Mutating a minibinder against a putative haloacid dehalogenase-like hydrolase

The target was a putative haloacid dehalogenase-like hydrolase from metagenomes.

Target sequence: MKFCFDIDGTICSQKPDNQAAYNEAKPFKDVIKEINRLYKDGHTIIFLTARGSTTGIDWKDFTTEQLRKWGVKYHELHFGKPNADVFIDDKARTLEDAIDLSSRNYRIL

Starting minibinder sequence: QSFLARQQQNIMAQLYTTLLKLLDAKSKKDKKAVESKMDSTFNQFLKLFLKNGVSEKEAKKVFKSAMKDAKAKVAAQ

Co-folded model of the target and the binder:
């Protein structure tokens, strides 16, 4: 399958009001471990991030290095996700569902 | 945290990444590409500062402070 993940608030910490710099993000090791397991199982892992969408700042080099440092396995990294307060999508899953990703019983979406 | 303090951290994070790439650059072409990236980074943040009512003089001060912090971080690793 092909999985598309957000970065901030999904695989790493995010301040509630977006006041932290991106270098202050702490990786969610359990989430990253399960993403890497999906990758090892032959699934396609894609990231889509809103980083820089409001400010026009290019975060590609920083984010690429950050994912490398965190040991994240993935195929594609995309920018240009709109900055929004709420995302509504019939294929979306919550962070609570991502807790189940740490289980070996997790089913492919 | 204030807008300026937040952007100083953001600039430092970008410059740290760019300085690491500069250390790894092996050719004149690669070094020139990294230097061009630093100019692009400055221009992107300058645009952001001007849109938020921050003068170019103040933006340069913040950028210099972030560069100092990034260089210190590279030296400490």
């Amino acid at each position: 399958m092909k999985f598309c993940f957000d970065i901030d608030g999904t695989i790493c910490s995010q301040k509630p009001d977006n006041q932290a710099a991106y270098n202050e993000a702490k990786p969610f090791k359990d989430v990253i471990k399960e993403i890497n397991r999906l990758y090892k199982d032959g699934h396609t892992i894609i990231f889509l991030t809103a980083r820089g969408s409001t400010t026009g700042i290019d975060w590609k080099d920083f984010t690429t290095e950050q994912l490398r440092k965190w040991g994240v396995k993935y195929h594609e990294l995309h920018f240009g996700k709109p900055n929004a307060d709420v995302f509504i999508d019939d294929k979306a899953r919550t962070l609570e569902d991502a807790i189940d990703l740490s289980s070996r019983n997790y089913r492919i979406l | 945290q204030s807008f300026l303090a937040r952007q100083q951290q953001n600039i430092m994070a970008q410059l740290y990444t760019t300085l690491l790439k500069l250390l790894d650059a092996k050719s004149k072409k690669d070094k020139k590409a990294v230097e061009s990236k630093m100019d692009s980074t400055f221009n992107q943040f300058l645009k952001l500062f001007l849109k938020n009512g921050v003068s170019e003089k103040e933006a340069k001060k913040v950028f210099k402070s972030a560069m100092k912090d990034a260089k210190a971080k590279v030296a400490a690793q």

All structures and outcomes described here were computed rather than measured, so real binding may differ.

The first variant changed A to Y at position 13, in the binder's first helix, and its predicted grip on the target tightened. A13 had rested against the target's N23 and F62, and Y13 kept those partners, probably covering them more fully with its aromatic ring. Nearby, the binder's R6 gained contact with target A21 and a hydrogen bond to target N23, while the binder's N10 gained a hydrogen bond to the backbone of target A20. The benefit may therefore have spread along the helix. Y13 was carried forward.

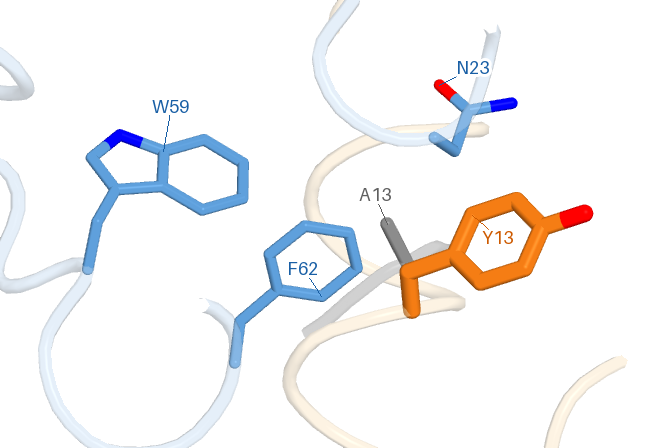
A to Y at position 13, with the old side chain in gray, the new one in orange and target N23, W59 and F62 in blue. The close-ups each come from a single predicted structure, whose polar contacts are dashed; the text counts only contacts that most of the models share.

The variant with N to W at position 10, also in the first helix, was dropped, as it was predicted to bind far worse than the best design so far. N10 had hydrogen-bonded to the backbone of target A20 and leaned on target W59. With W10, the binder could not be placed reliably. A bulky ring may have been a poor fit where a small amide had approached the target's backbone.

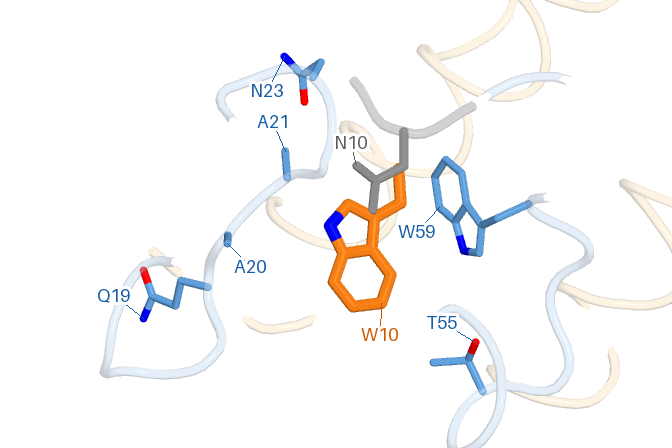
N to W at position 10, with target residues including A20, A21 and W59.

When F to H at position 45 was introduced in the second helix, the modelled complex was much weaker. H45 touched target I57, as F45 had, but the binder's L48 lost its contact with I57, while the binder's T17 gained one with target E65. The smaller, more polar histidine ring was probably a poorer partner for the hydrocarbon side chain of I57.

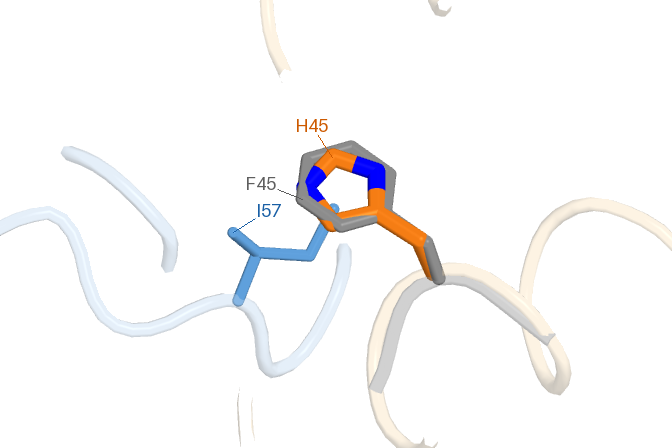
F to H at position 45, beside target I57.

Changing L to E at position 48, further along the second helix, pushed predicted binding sharply downward. L48 had lain against the target's T55 and I57, whereas E48 reached only T55. The likely cost was the loss of nonpolar cover for I57, along with a charged group placed where it might have had to shed water.

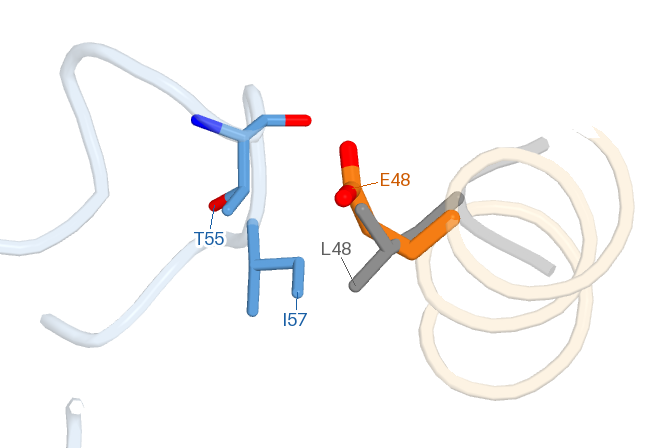
L to E at position 48, with target T55 and I57.

With R to K at position 6, in the first helix, the computed grip loosened greatly. R6 had touched the target's Q19 and A21, hydrogen-bonded to its N23 and formed a salt bridge with its E24. K6 kept only Q19 and paired with target D17 instead, and the binder's L48 came off target I57. Positive charge alone was apparently not enough. Arginine's flat guanidinium group can bond in ways that lysine's compact amine cannot reproduce.

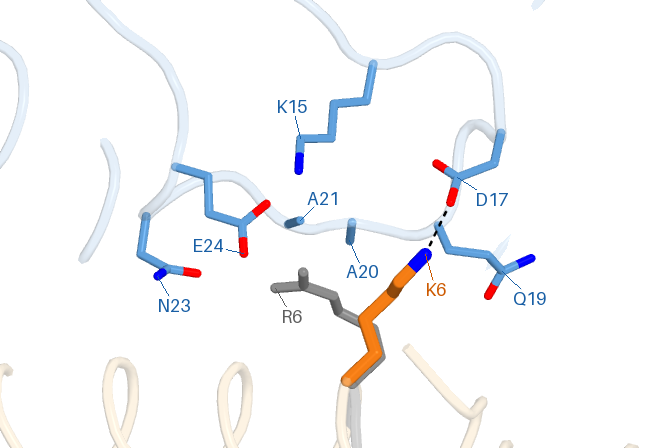
R to K at position 6, with target residues including D17, Q19, N23 and E24.

The variant with F to V at position 45 was set aside, with far worse binding expected. No dependable arrangement of the complex emerged, so there were no new contacts to compare. Valine is hydrophobic but short, and it may have failed to fill the space that the phenyl ring had occupied against target I57.

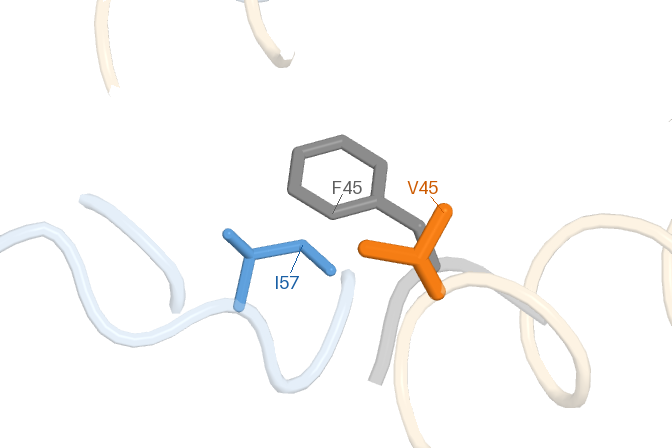
F to V at position 45 near target I57, with the variant laid onto the earlier design's pose.

When F to W at position 45 was introduced, the predicted complex was weaker. W45 kept target I57 and also reached target W59. The binder's T17 gained a hydrogen bond to the backbone of target F62 and contact with target E65, and the binder's T18 hydrogen-bonded to target D61. However, the binder's R6 lost its hold on the target's A21, N23 and E24. The larger ring may have shifted the binder, trading valuable contacts for less useful ones.

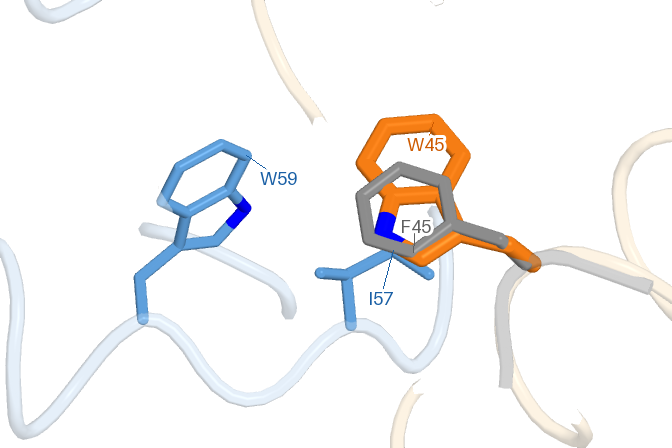
F to W at position 45, with target I57 and W59.

Basically, F to L at position 45 drove computed binding far downward. Where F45 had sat against target I57, the position of L45 was unknown because the docking became uncertain. Leucine often passes for a mild replacement of phenylalanine, but this site seemed to need the ring's size or flat shape as well as its nonpolar character.

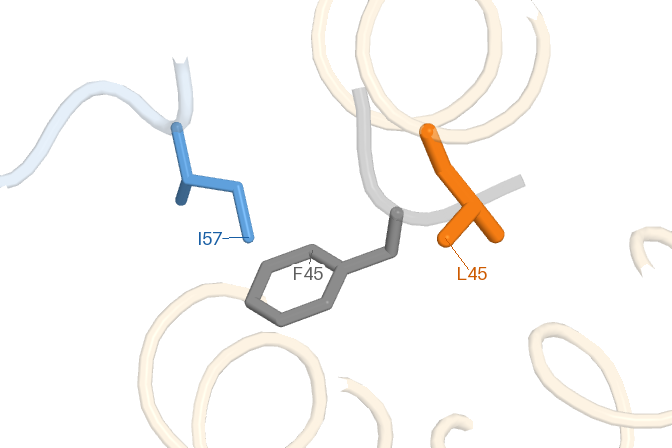
F to L at position 45, beside target I57.

The modelled grip of the variant with K to P at position 37, in the second helix, loosened markedly. K37 had formed a salt bridge with target D58. P37 made no lasting contact with the target, and the binder's L48 lost target I57. Proline both removes the charge and tends to disrupt a helix, so this mutation could not show how much the salt bridge alone was worth.

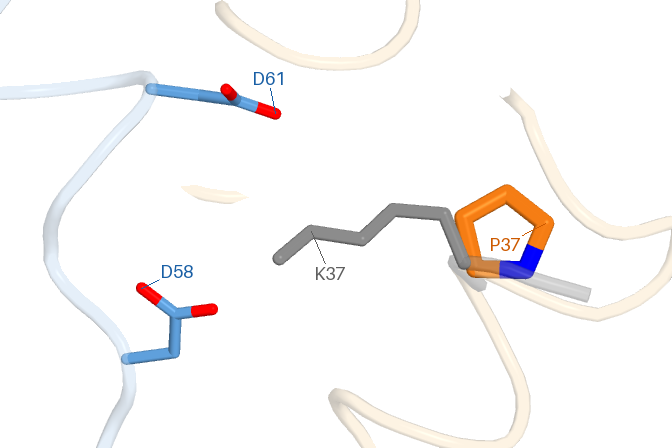
K to P at position 37, with target D58 and D61.

The variant with F to M at position 45 was discarded, as its predicted binding was much worse. The model found no trustworthy placement for it. A flexible methionine chain presumably could not supply the broad, rigid surface that F45 had offered target I57.

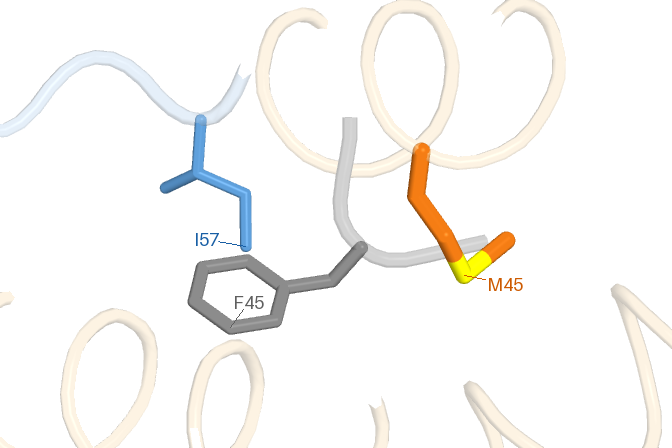
F to M at position 45, next to target I57.

When R to N at position 6 was introduced, the computed complex was far weaker. N6 touched only target A20, giving up arginine's contacts with the target's Q19, A21, N23 and E24. Elsewhere, the binder's F3 met target Q19, its Q7 hydrogen-bonded to that residue's backbone, and its Q9 met target A21, while its L48 left target I57. The new contacts did not compensate, probably because a short, neutral amide could not replace arginine's reach toward N23 and E24.

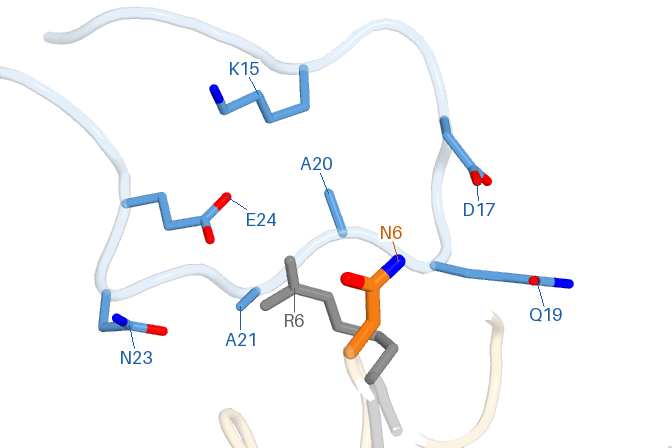
R to N at position 6, with target residues including Q19, A20, A21, N23 and E24.

Changing Q to M at position 44, in the second helix, pushed expected binding downward. Q44 had rested on target I57 and hydrogen-bonded to the backbone of target D58. M44 touched both residues but lacked the hydrogen bond. Since the side chains are similar in length, the result suggested that glutamine's polar tip was useful here.

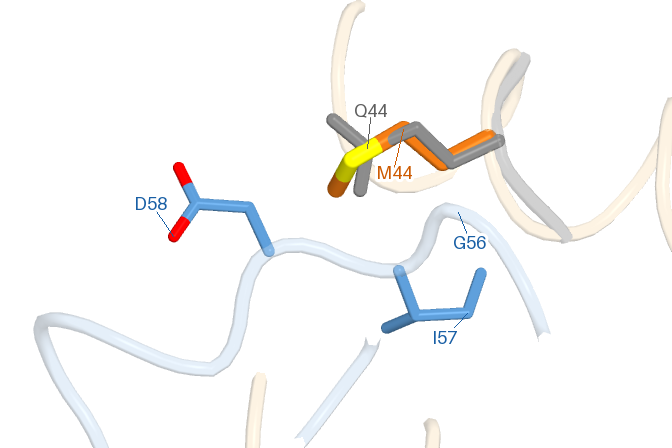
Q to M at position 44, with target G56, I57 and D58.

With Q to H at position 1, in the loop at the binder's N-terminus, the predicted grip loosened. Q1 had only grazed the target's Q19 and E24, and H1 had no consistent partner on the target. These faint contacts did not explain the loss.

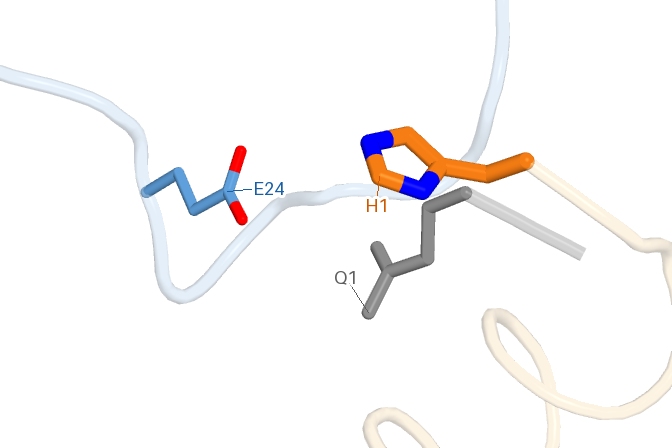
Q to H at position 1, with target E24.

The variant with Q to I at position 14, in the first helix, was a keeper, predicted to bind the target better. Q14 had hydrogen-bonded to the backbone of target D58 and lain against target W59. I14 gave up the bond but stayed on W59, whose ring plausibly suited a branched hydrocarbon. The binder's T17 also gained a hydrogen bond to the backbone of target F62 and contact with target E65, and the binder's T18 gained a hydrogen bond to target D61. The best design so far now carried Y13 and I14.

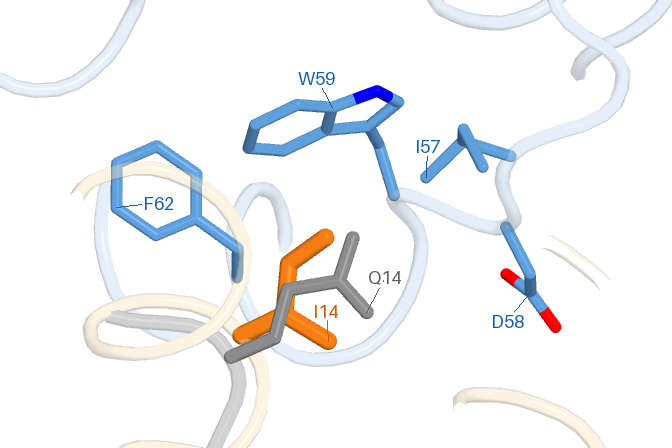
Q to I at position 14, with target I57, D58, W59 and F62.

When L to A at position 20 was introduced in the first helix, the modelled complex was about as tight as before. L20 had just brushed target E65, and A20 made no regular contact. The binder's T17 and T18 also lost their newly gained links to the target's F62, E65 and D61. That this cost so little suggested those links were not the main source of the benefit from I14. L20 was retained.

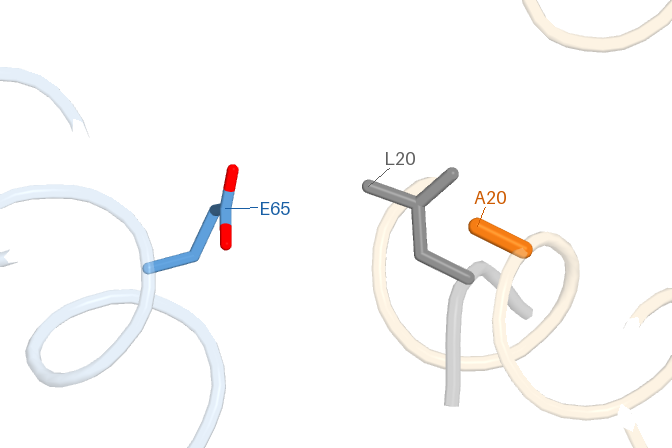
L to A at position 20, beside target E65.

Basically, R to A at position 6 sent predicted binding steeply downward. A6 still touched target Q19, but arginine's contact with target A21, hydrogen bond to N23 and salt bridge with E24 were gone. The hydrogen bonds from the binder's T17 and T18 to the target's F62 and D61 also disappeared. As with lysine and asparagine, losing the hold on the patch around N23 and E24 was the likeliest cause.

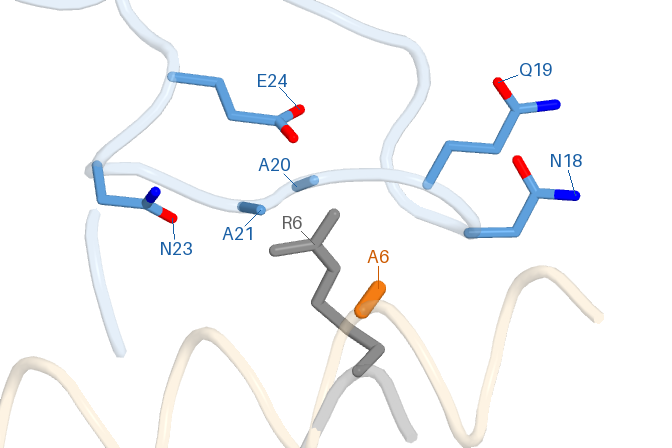
R to A at position 6, with target residues including Q19, A21, N23 and E24.

The computed grip of the variant with K to L at position 21, in the first helix, neither tightened nor loosened appreciably. K21 had both lain against target D61 and formed a salt bridge with it. L21 kept the contact without the charge pairing, and the binder's T17 and T18 lost their hydrogen bonds to the target. Exposed salt bridges compete with water and often add little, which may have been true of this lysine. The mutation was not carried forward.

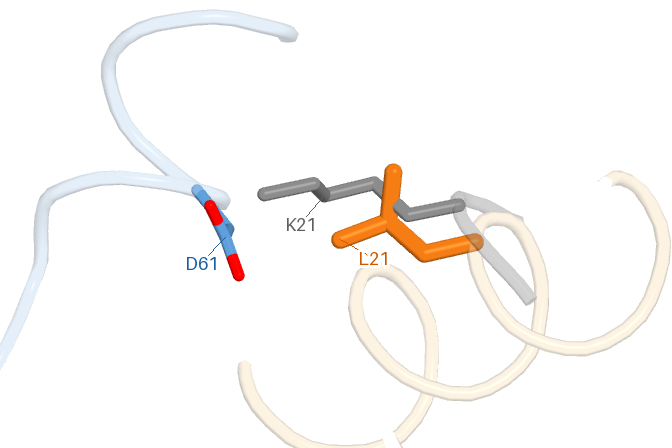
K to L at position 21, beside target D61.

The variant with K to R at position 21 was kept, with better binding predicted. R21 lay against target D61 and formed a salt bridge with it, just as K21 had, so the contacts alone did not account for the gain. Arginine's broad, flat end may have paired with the carboxylate in a better geometry. R21 joined Y13 and I14 in the best design so far.

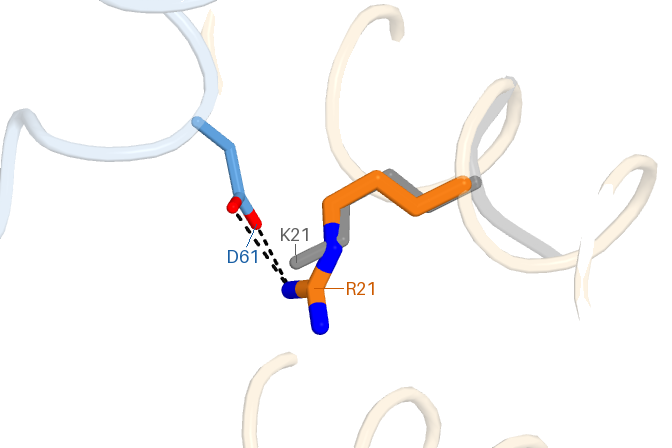
K to R at position 21, beside target D61.

When I to M at position 14 was introduced, the complex was predicted to be far weaker. I14 had rested on target W59, but with M14 the binder's placement was too uncertain to read contacts from. Polar glutamine had supported a defined interface here, so hydrophobicity alone could not explain the pattern. Isoleucine's compact shape may have mattered, though why methionine fared so badly remained unclear.

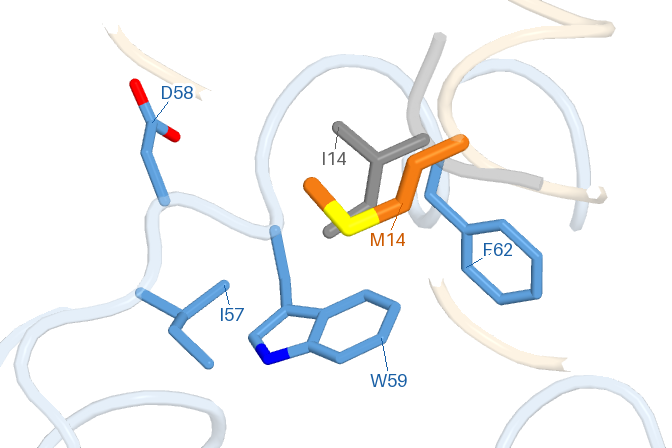
I to M at position 14, with target I57, D58, W59 and F62.

The best design overall combined A to Y at position 13, Q to I at position 14 and K to R at position 21. It was predicted to bind far better than the starting design, and its interface was modelled with confidence.

Final sequence: QSFLARQQQNIMYILYTTLLRLLDAKSKKDKKAVESKMDSTFNQFLKLFLKNGVSEKEAKKVFKSAMKDAKAKVAAQ

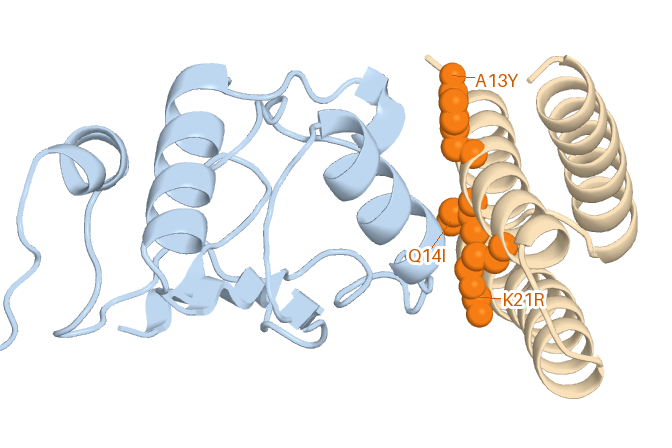
The whole final complex, with the target in pale blue, the binder in pale orange and the side chains that differ from the start as orange spheres.

On the binder's first helix, the predictions favored an arginine at each end of the contact surface, with close-fitting side chains between. Position 6 needed R to span the target's A21, N23 and E24, and K, N and A all fell far short. Position 21 did best with R against target D61, although K and L performed alike. In between, the preferences were a small polar N at position 10 for the backbone of target A20, an aromatic Y at position 13 against target N23 and F62, and a branched I at position 14 on target W59. The binder's T17, T18 and L20 lined the target's helix around D61, F62 and E65, but the leucine and the threonines' hydrogen bonds seemed dispensable.

On the second helix, the predictions favored enclosing target I57 with F at position 45, L at position 48 and Q at position 44. That glutamine also hydrogen-bonded to the backbone of target D58, whose side chain paired with the binder's K37. The changes to avoid were H, V, W, L or M at position 45, a negative charge at position 48, proline at position 37, a bulky ring at position 10, methionine at position 14 or 44 and, for unclear reasons, histidine at position 1. In these predictions, the target favored side chains with the particular shape and bonding groups to fit each patch, and matching charge or hydrophobicity alone was often not enough.